Our target was the IIA subunit of a PTS glucose transporter from Holdemanella, or possibly one domain of it. Proteins of this family pass along a phosphate group during bacterial sugar uptake.

Target sequence: MFKFLKNKENNHEVVAIVSGKMCNISQVEDPMFSSKMMGDGLAIISDKDEVVVCSPCSGDLKVLFPTGHAFGVKMKNGVEILVHIGVDTVESNGDGFQVLNVKQGDYIRAGQPVIKVNLKQLREKYDMPIMMIFTNTNGFDISLPQDRVVEKNEVLIDLNA

The site was a patch of strands bordered by loops and short helices, and against it lay a 63-residue minibinder.

Starting binder: SLNGFQLFIVKELMVFYNKNKEKVRKLLKEGKAEEVLKLAKMPKENIEENVEILKEVVEEMEQ

The predicted pose of the binder on its target:
């Protein structure tokens, strides 16, 4: 029980939301993302048939699309991270996505499961980079890590460092 | 002023409007802005805010 309460106080770490090959958002083949007009960010490519996308940080779940293709979390320090799963995937109308046991307005924790994704199905129609976009850096100098293989829940960025 | 999540909503509604101009115009004339948001798959919890964003998007794009 107290470990759970301690995780509420993690307001400075950003974690990988899935396992896979990570690269800068600039490599995504869609100008809405690659131009960084919504912010700098990362894309993770998974080779799995099904994944669970987790929260990148602890904070308030400020936006949750009913289709399950995107959600946004605001950290206590004011940093805002948008998770966007695939390109044009709002068009699936929720097919291939399952919102797990979370609701818009909830406080959620870094690494908490949010969306189950049928990547095998979705890849047949969509490009499926799983993206983390810093839509508000709130004055933090955020250095994105170099391209590499990452594991889900691995700390990618420590905003207190 | 718009936060980063609201900016994403603006961009998504611009794309939706471009693909659905006549349907959006009809629904807005009928006072059914919330139906437009439902068709665009927008979050229900932000309806008043997103209705205002939708009206601004349509006004801007029809100039």
């Amino acid at each position: 029980m107290f470990k759970f309460l301690k995780n509420k106080e993690n307001n400075h770490e950003v974690v990988a939301i899935v396992s896979g090959k990570m690269c800068n958002i600039s490599q995504v083949e869609d100008p809405m993302f690659s131009s960084k007009m919504m912010g700098d960010g990362l894309a993770i490519i998974s080779d799995k048939d099904e994944v669970v996308v987790c929260s990148p940080c602890s904070g308030d779940l400020k936006v949750l699309f009913p289709t399950g293709h995107a959600f946004g979390v605001k950290m206590k320090n004011g940093v805002e991270i948008l998770v966007h799963i695939g390109v044009d995937t709002v068009e699936s109308n929720g097919d291939g996505f399952q919102v797990l046991n979370v609701k818009q307005g909830d406080y959620i924790r870094a690494g908490q499961p949010v969306i189950k994704v049928n990547l095998k199905q979705l890849r047949e129609k969509y490009d499926m980079p799983i993206m983390m976009i810093f839509t508000n850096t709130n004055g933090f100098d955020i250095s994105l890590p170099q391209d590499r293989v990452v594991e889900k829940n691995e700390v990618l960025i420590d905003l207190n460092a | 002023s718009l936060n980063g999540f609201q900016l994403f909503i603006v961009k998504e509604l611009m794309v939706f409007y471009n693909k659905n101009k006549e349907k959006v115009r009809k629904l807005l004339k009928e006072g059914k802005a919330e139906e437009v948001l439902k068709l665009a798959k927008m979050p229900k919890e932000n309806i008043e805010e997103n209705v205002e964003i939708l009206k601004e998007v349509v006004e801007e794009m029809e100039q």

In the starting model, the binder's first helix lay across those strands, while a later loop and the fourth helix reached the target's Phe65, Asn93 and Gln104. Nothing here was measured: every structure and every effect on binding was a computational prediction. Each design was made from the best design so far and compared with it.

## Design 1: position 45

We begin with E45Q, and the predicted verdict was destabilizing for binding. The binder's Glu45, in the fourth helix, had rested against the target's Gln104. Glutamine kept that contact and added a hydrogen bond, while the binder's Phe8 picked up the target's Ala70. Those gains don't explain the decline, though losing the negative charge may have mattered.

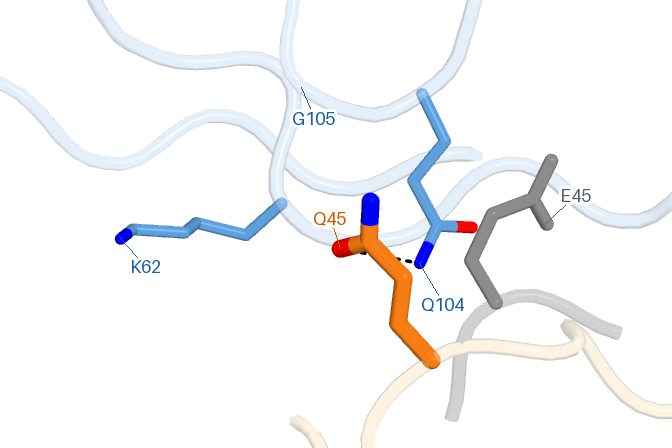
E45Q near the target's Lys62, Gln104 and Gly105, with the old side chain gray, the new one orange and target residues blue. Throughout, dashed lines are the polar contacts of just the one model drawn; a bond that most other predictions lack is treated as absent in the text.

## Design 2: position 5

F5E probably impaired binding. In the first helix, Phe5 had covered a broad stretch of the target: Lys62, Val63, Gly72, Val73, Glu80, Ile81 and Leu82. Glutamate only grazed Lys62 and Val63. The binder shifted, and its Phe8 left the target's Met38, Phe65 and His84 for part of the vacated patch. A charged group presumably suited this largely nonpolar surface poorly.

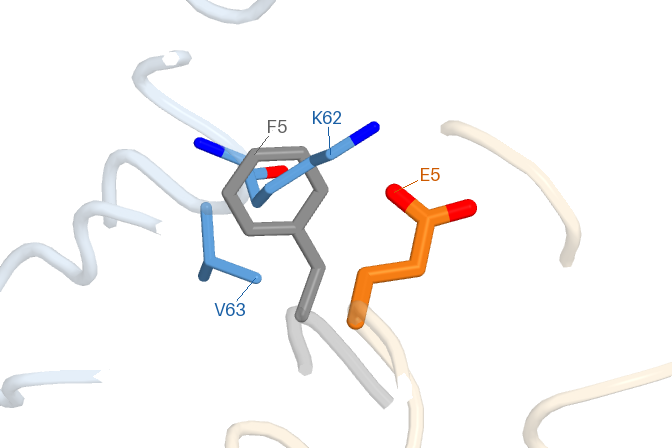
F5E beside the target's Lys62 and Val63, with the old binder laid onto the new pose.

## Design 3: positions 7 and 43

Think of L7R with P43E as a large downgrade to predicted binding. Leu7, in the first helix, had only brushed the target's Met37, while Pro43, in the loop, had sat against the target's Phe65. Afterward the binder could not be placed reliably, and we couldn't tell which swap was responsible.

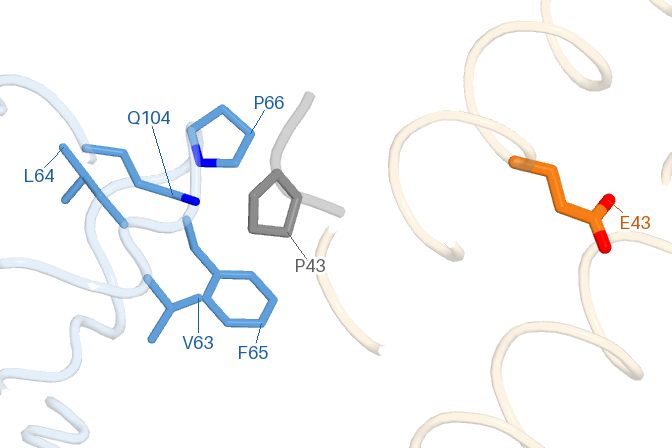
P43E near the target's Leu64, Phe65 and Pro66, with the variant laid onto the earlier design's pose.

## Design 4: positions 3 and 5

With N3L and F5I together, predicted affinity was far lower, and no dependable pose emerged. The binder's Asn3, just ahead of the first helix, had scarcely reached the target's Glu80. Branched isoleucine may have been a poor substitute for the flat ring of Phe5, but the two effects weren't separable.

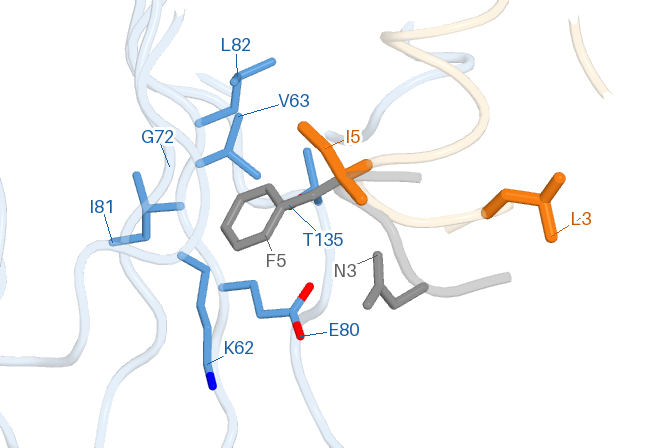
F5I and N3L near the target's Lys62, Val63, Glu80 and Leu82.

## Design 5: position 5

For F5L, the prediction was destabilized binding. Leucine kept much of the ring's footprint and made a backbone hydrogen bond to the target's Glu80, and the binder's Phe8 gained Ala70. But contact with the target's Val73 and Ile81 disappeared. Being hydrophobic apparently wasn't enough here; the breadth of the ring seemed to count.

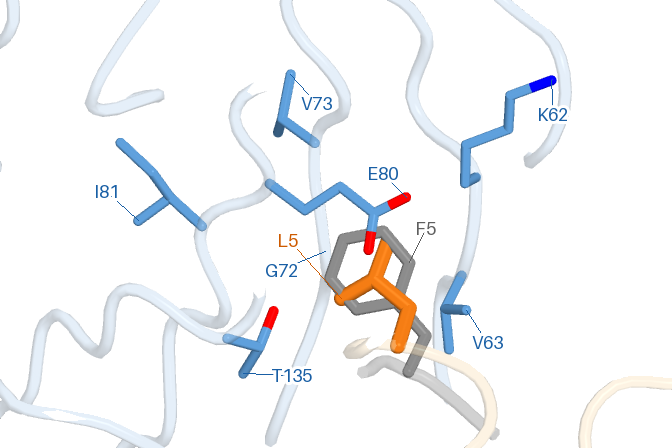
F5L among the target's Lys62, Val63, Gly72, Val73, Glu80 and Ile81.

## Design 6: position 43

P43N probably did severe damage to binding. This swap came alone, so losing Pro43 was enough to leave the pose uncertain. Proline restricts the backbone and offers a nonpolar ring, and it may have both shaped the binder's loop and supplied a good partner for the target's Phe65.

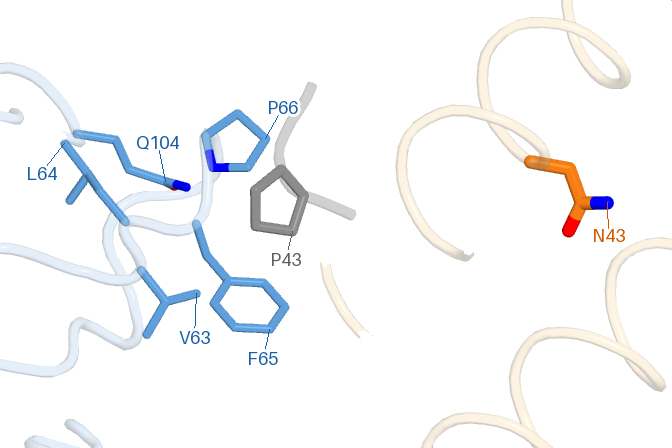
P43N near the target's Leu64, Phe65 and Pro66, with the variant laid onto the earlier design's pose.

## Design 7: position 4

Think of G4Y as a steep step down in predicted binding. Gly4, at the start of the first helix, had made a backbone hydrogen bond to the target's Glu80. With tyrosine there, no convincing arrangement was found. Such a close backbone approach likely left no room for a bulky ring.

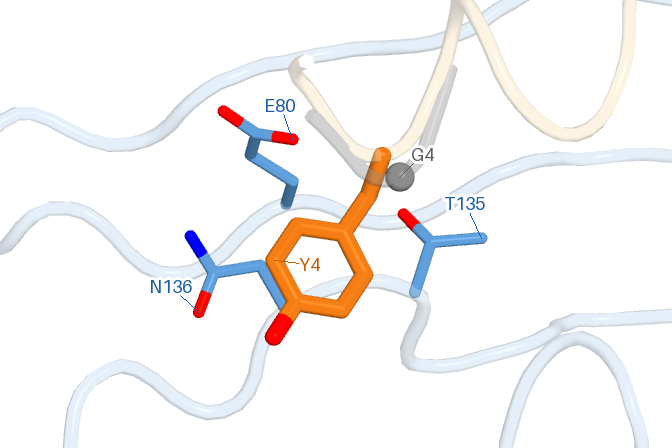
G4Y near the target's Glu80, Thr135 and Asn136.

## Design 8: position 41

K41E gave lower predicted affinity. The loop's Lys41 had lain along the target's Thr67, Val90 and Asn93, hydrogen bonding to the last of these. Glutamate held on to Thr67 alone. Its negative charge may have been unwelcome on a side of the target that also carried Glu91.

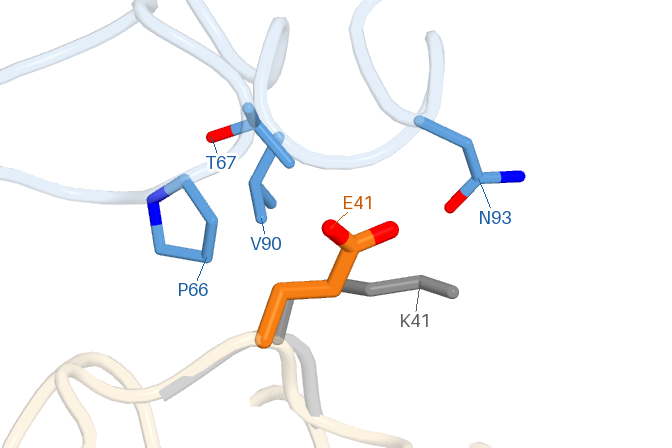
K41E near the target's Pro66, Thr67, Val90 and Asn93.

## Design 9: position 41

For K41N, the predicted verdict was stabilizing. Asparagine kept the packing against the target's Thr67 and Val90 and the hydrogen bond to Asn93, and added one to the backbone of Val90. A positive charge was evidently dispensable, and a short, neutral amide seemed to fit well. This became the best design so far.

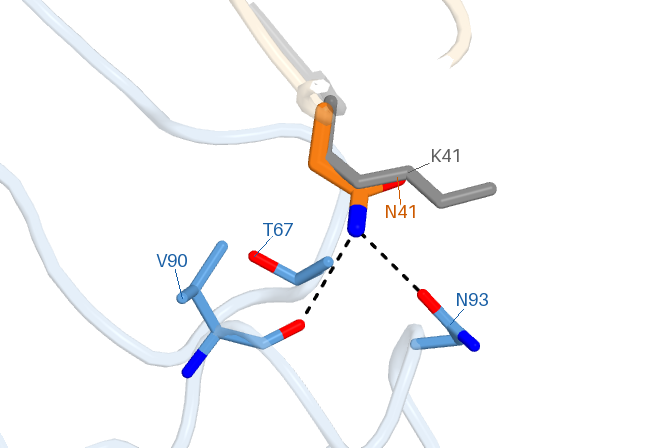
K41N beside the target's Thr67, Val90 and Asn93.

## Design 10: positions 8 and 41

F8Y with N41D probably weakened binding. In the first helix, tyrosine kept Phe8's contacts with the target's Met38, Phe65, Leu82 and His84, and added hydrogen bonds to His69 and His84. Aspartate, however, lost Asn41's hydrogen bonds and touched only Thr67, much as glutamate had. The binder's Ile9 also slipped off Phe65. The acid was a plausible culprit, but neither swap was tested alone.

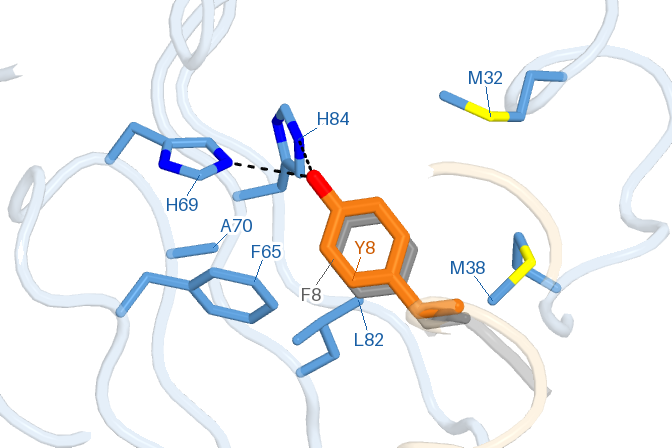
F8Y among the target's Met38, Phe65, His69, Leu82 and His84.

## Design 11: positions 12 and 43

Think of E12F with P43Y as a major downgrade to expected binding. Glu12, in the first helix, had only skimmed the target's Met32 and Val90, and Pro43 had leaned on Phe65. The variant had no trustworthy pose. Removing the proline again could have accounted for that, so we learned little about position 12.

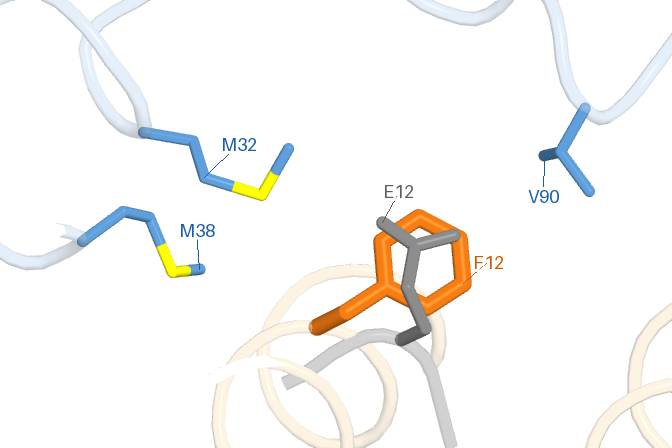
E12F near the target's Met32, Met38 and Val90.

## Design 12: positions 3 and 34

With N3S and E34K, predicted affinity was higher. Serine, like the asparagine before it, hardly touched the target's Glu80, and position 34, in the third helix, made no lasting target contact either way. The contacts didn't explain the gain, and neither swap could claim it alone. Both were carried forward alongside K41N.

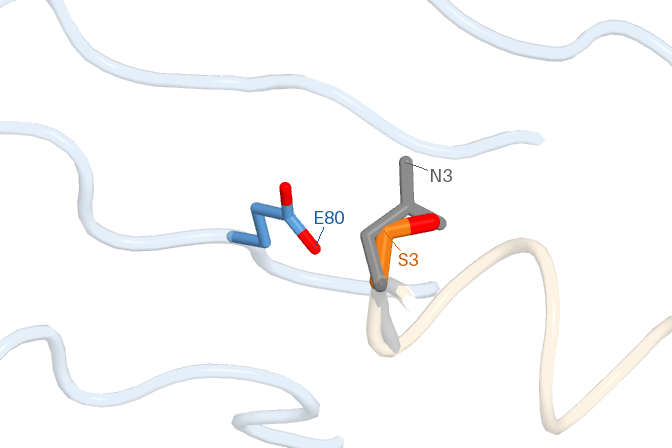
N3S near the target's Glu80.

## Design 13: position 42

M42I came out as stabilizing in the prediction. The loop's Met42 had packed against the target's Phe65, whereas isoleucine only brushed Phe65 and Pro66. Elsewhere, the binder's Pro43 gained the target's Pro66 and Phe8 gained Ala70, although Asn41 lost its bond to the Val90 backbone. Perhaps the shorter, branched side chain let its neighbors settle more snugly. This was now the best design so far.

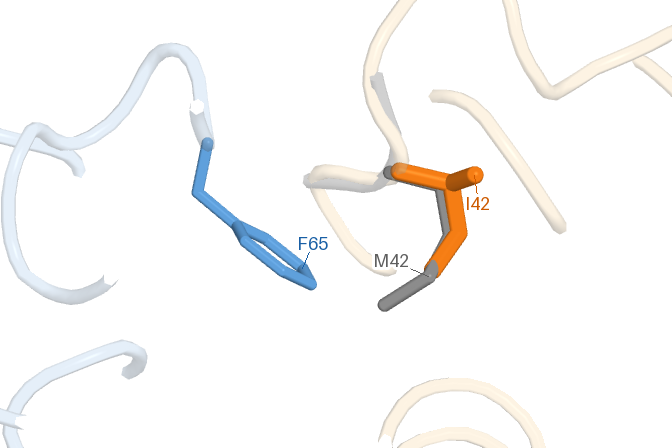
M42I beside the target's Phe65.

## Design 14: position 8

F8E probably impaired binding. Phe8 had nestled among the target's Met32, Met38, Phe65, Ala70, Leu82 and His84. Glutamate kept Phe65 and Leu82 and hydrogen bonded to His84, but lost the rest. The binder's Lys11 moved from Met37 to Met32 and Phe33, and its Glu12 reached Phe65. Those new contacts apparently couldn't make up for a ring filling a greasy pocket.

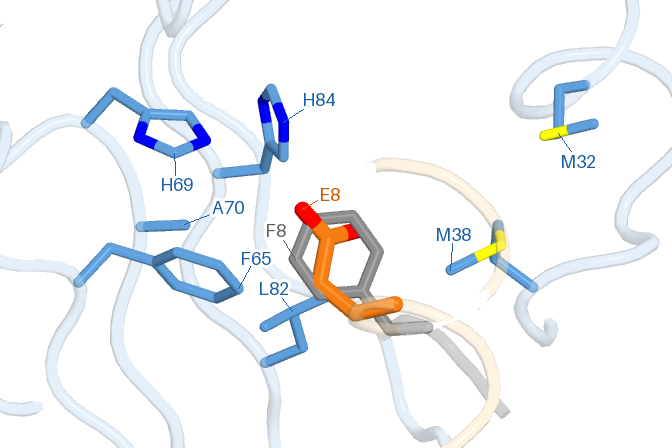
F8E among the target's Met32, Met38, Phe65, Ala70, Leu82 and His84.

## Design 15: position 19

Think of K19R as a neutral swap for predicted binding. Lys19, in the first helix, had formed a salt bridge with the target's Glu91. Arginine kept it, packed against Glu91 and bridged to Asp88 as well. Exposed salt bridges often add little because water competes for the charges, which may have applied here. Lysine stayed.

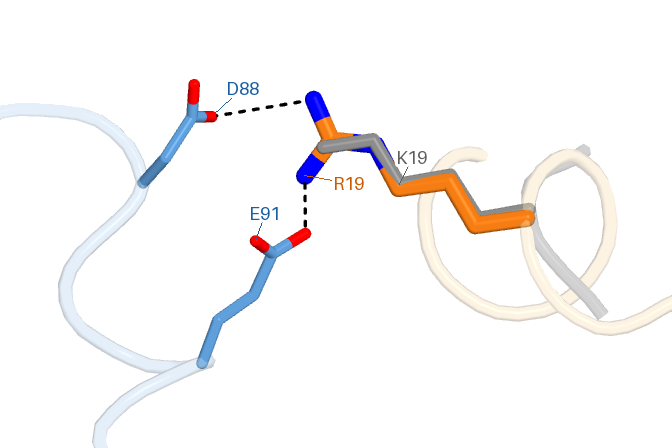
K19R beside the target's Asp88 and Glu91.

## Design 16: position 45

With E45L, predicted affinity was far lower. Leucine still touched the target's Gln104, but the binder's neighboring Asn46 lost its hydrogen bond to that residue, and Phe8 lost Ala70. Together with E45Q, this suggested that the negative charge helped and that a nonpolar replacement was especially costly.

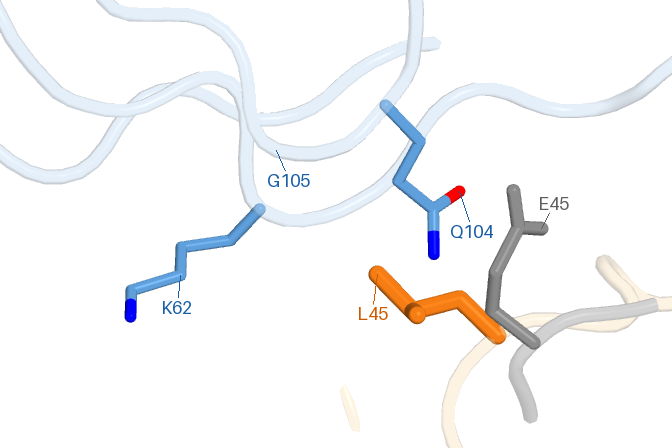
E45L near the target's Lys62, Gln104 and Gly105.

## What this target wanted

The best design overall was design 13, carrying N3S, E34K, K41N and M42I. Its predicted binding was far better than the starting binder's, and its interface was modelled with confidence.

Final binder: SLSGFQLFIVKELMVFYNKNKEKVRKLLKEGKAKEVLKLANIPKENIEENVEILKEVVEEMEQ

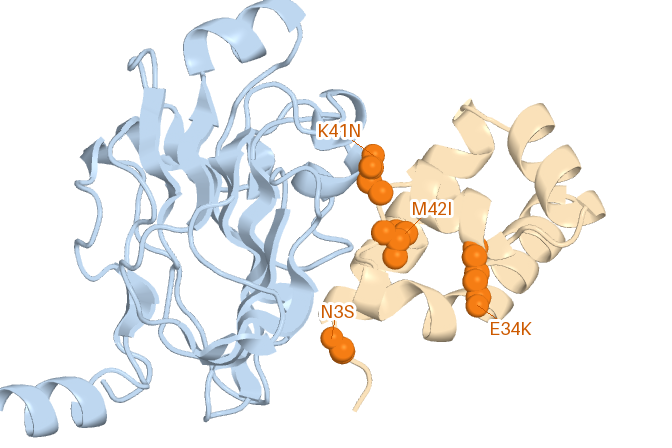
The whole final complex, with the target pale blue, the binder pale orange and the side chains that differ from the start as orange spheres.

So what did the predictions favor? In the binder's first helix, they favored broad aromatic rings: Phe5 over the target's strands around Val63 and Leu82, and Phe8 in the pocket by Met38, Phe65 and His84. Tiny Gly4 sat close to the target's Glu80, Lys11 rested on Met37, and either lysine or arginine served at position 19 opposite Glu91.

In the binder's loop, they favored a neutral amide at 41 facing the target's Asn93, isoleucine over methionine at 42, and proline at 43 against Phe65 and Pro66. In the fourth helix, Glu45 and Asn46 met the target's Gln104.

The predictions argued against bulk at position 4, a smaller side chain at 5, acids at 5, 8 or 41, and replacing Pro43 or Glu45. Extra hydrogen bonds and salt bridges did not reliably help, so the more promising course was to preserve the aromatic packing and refine the loop around its proline.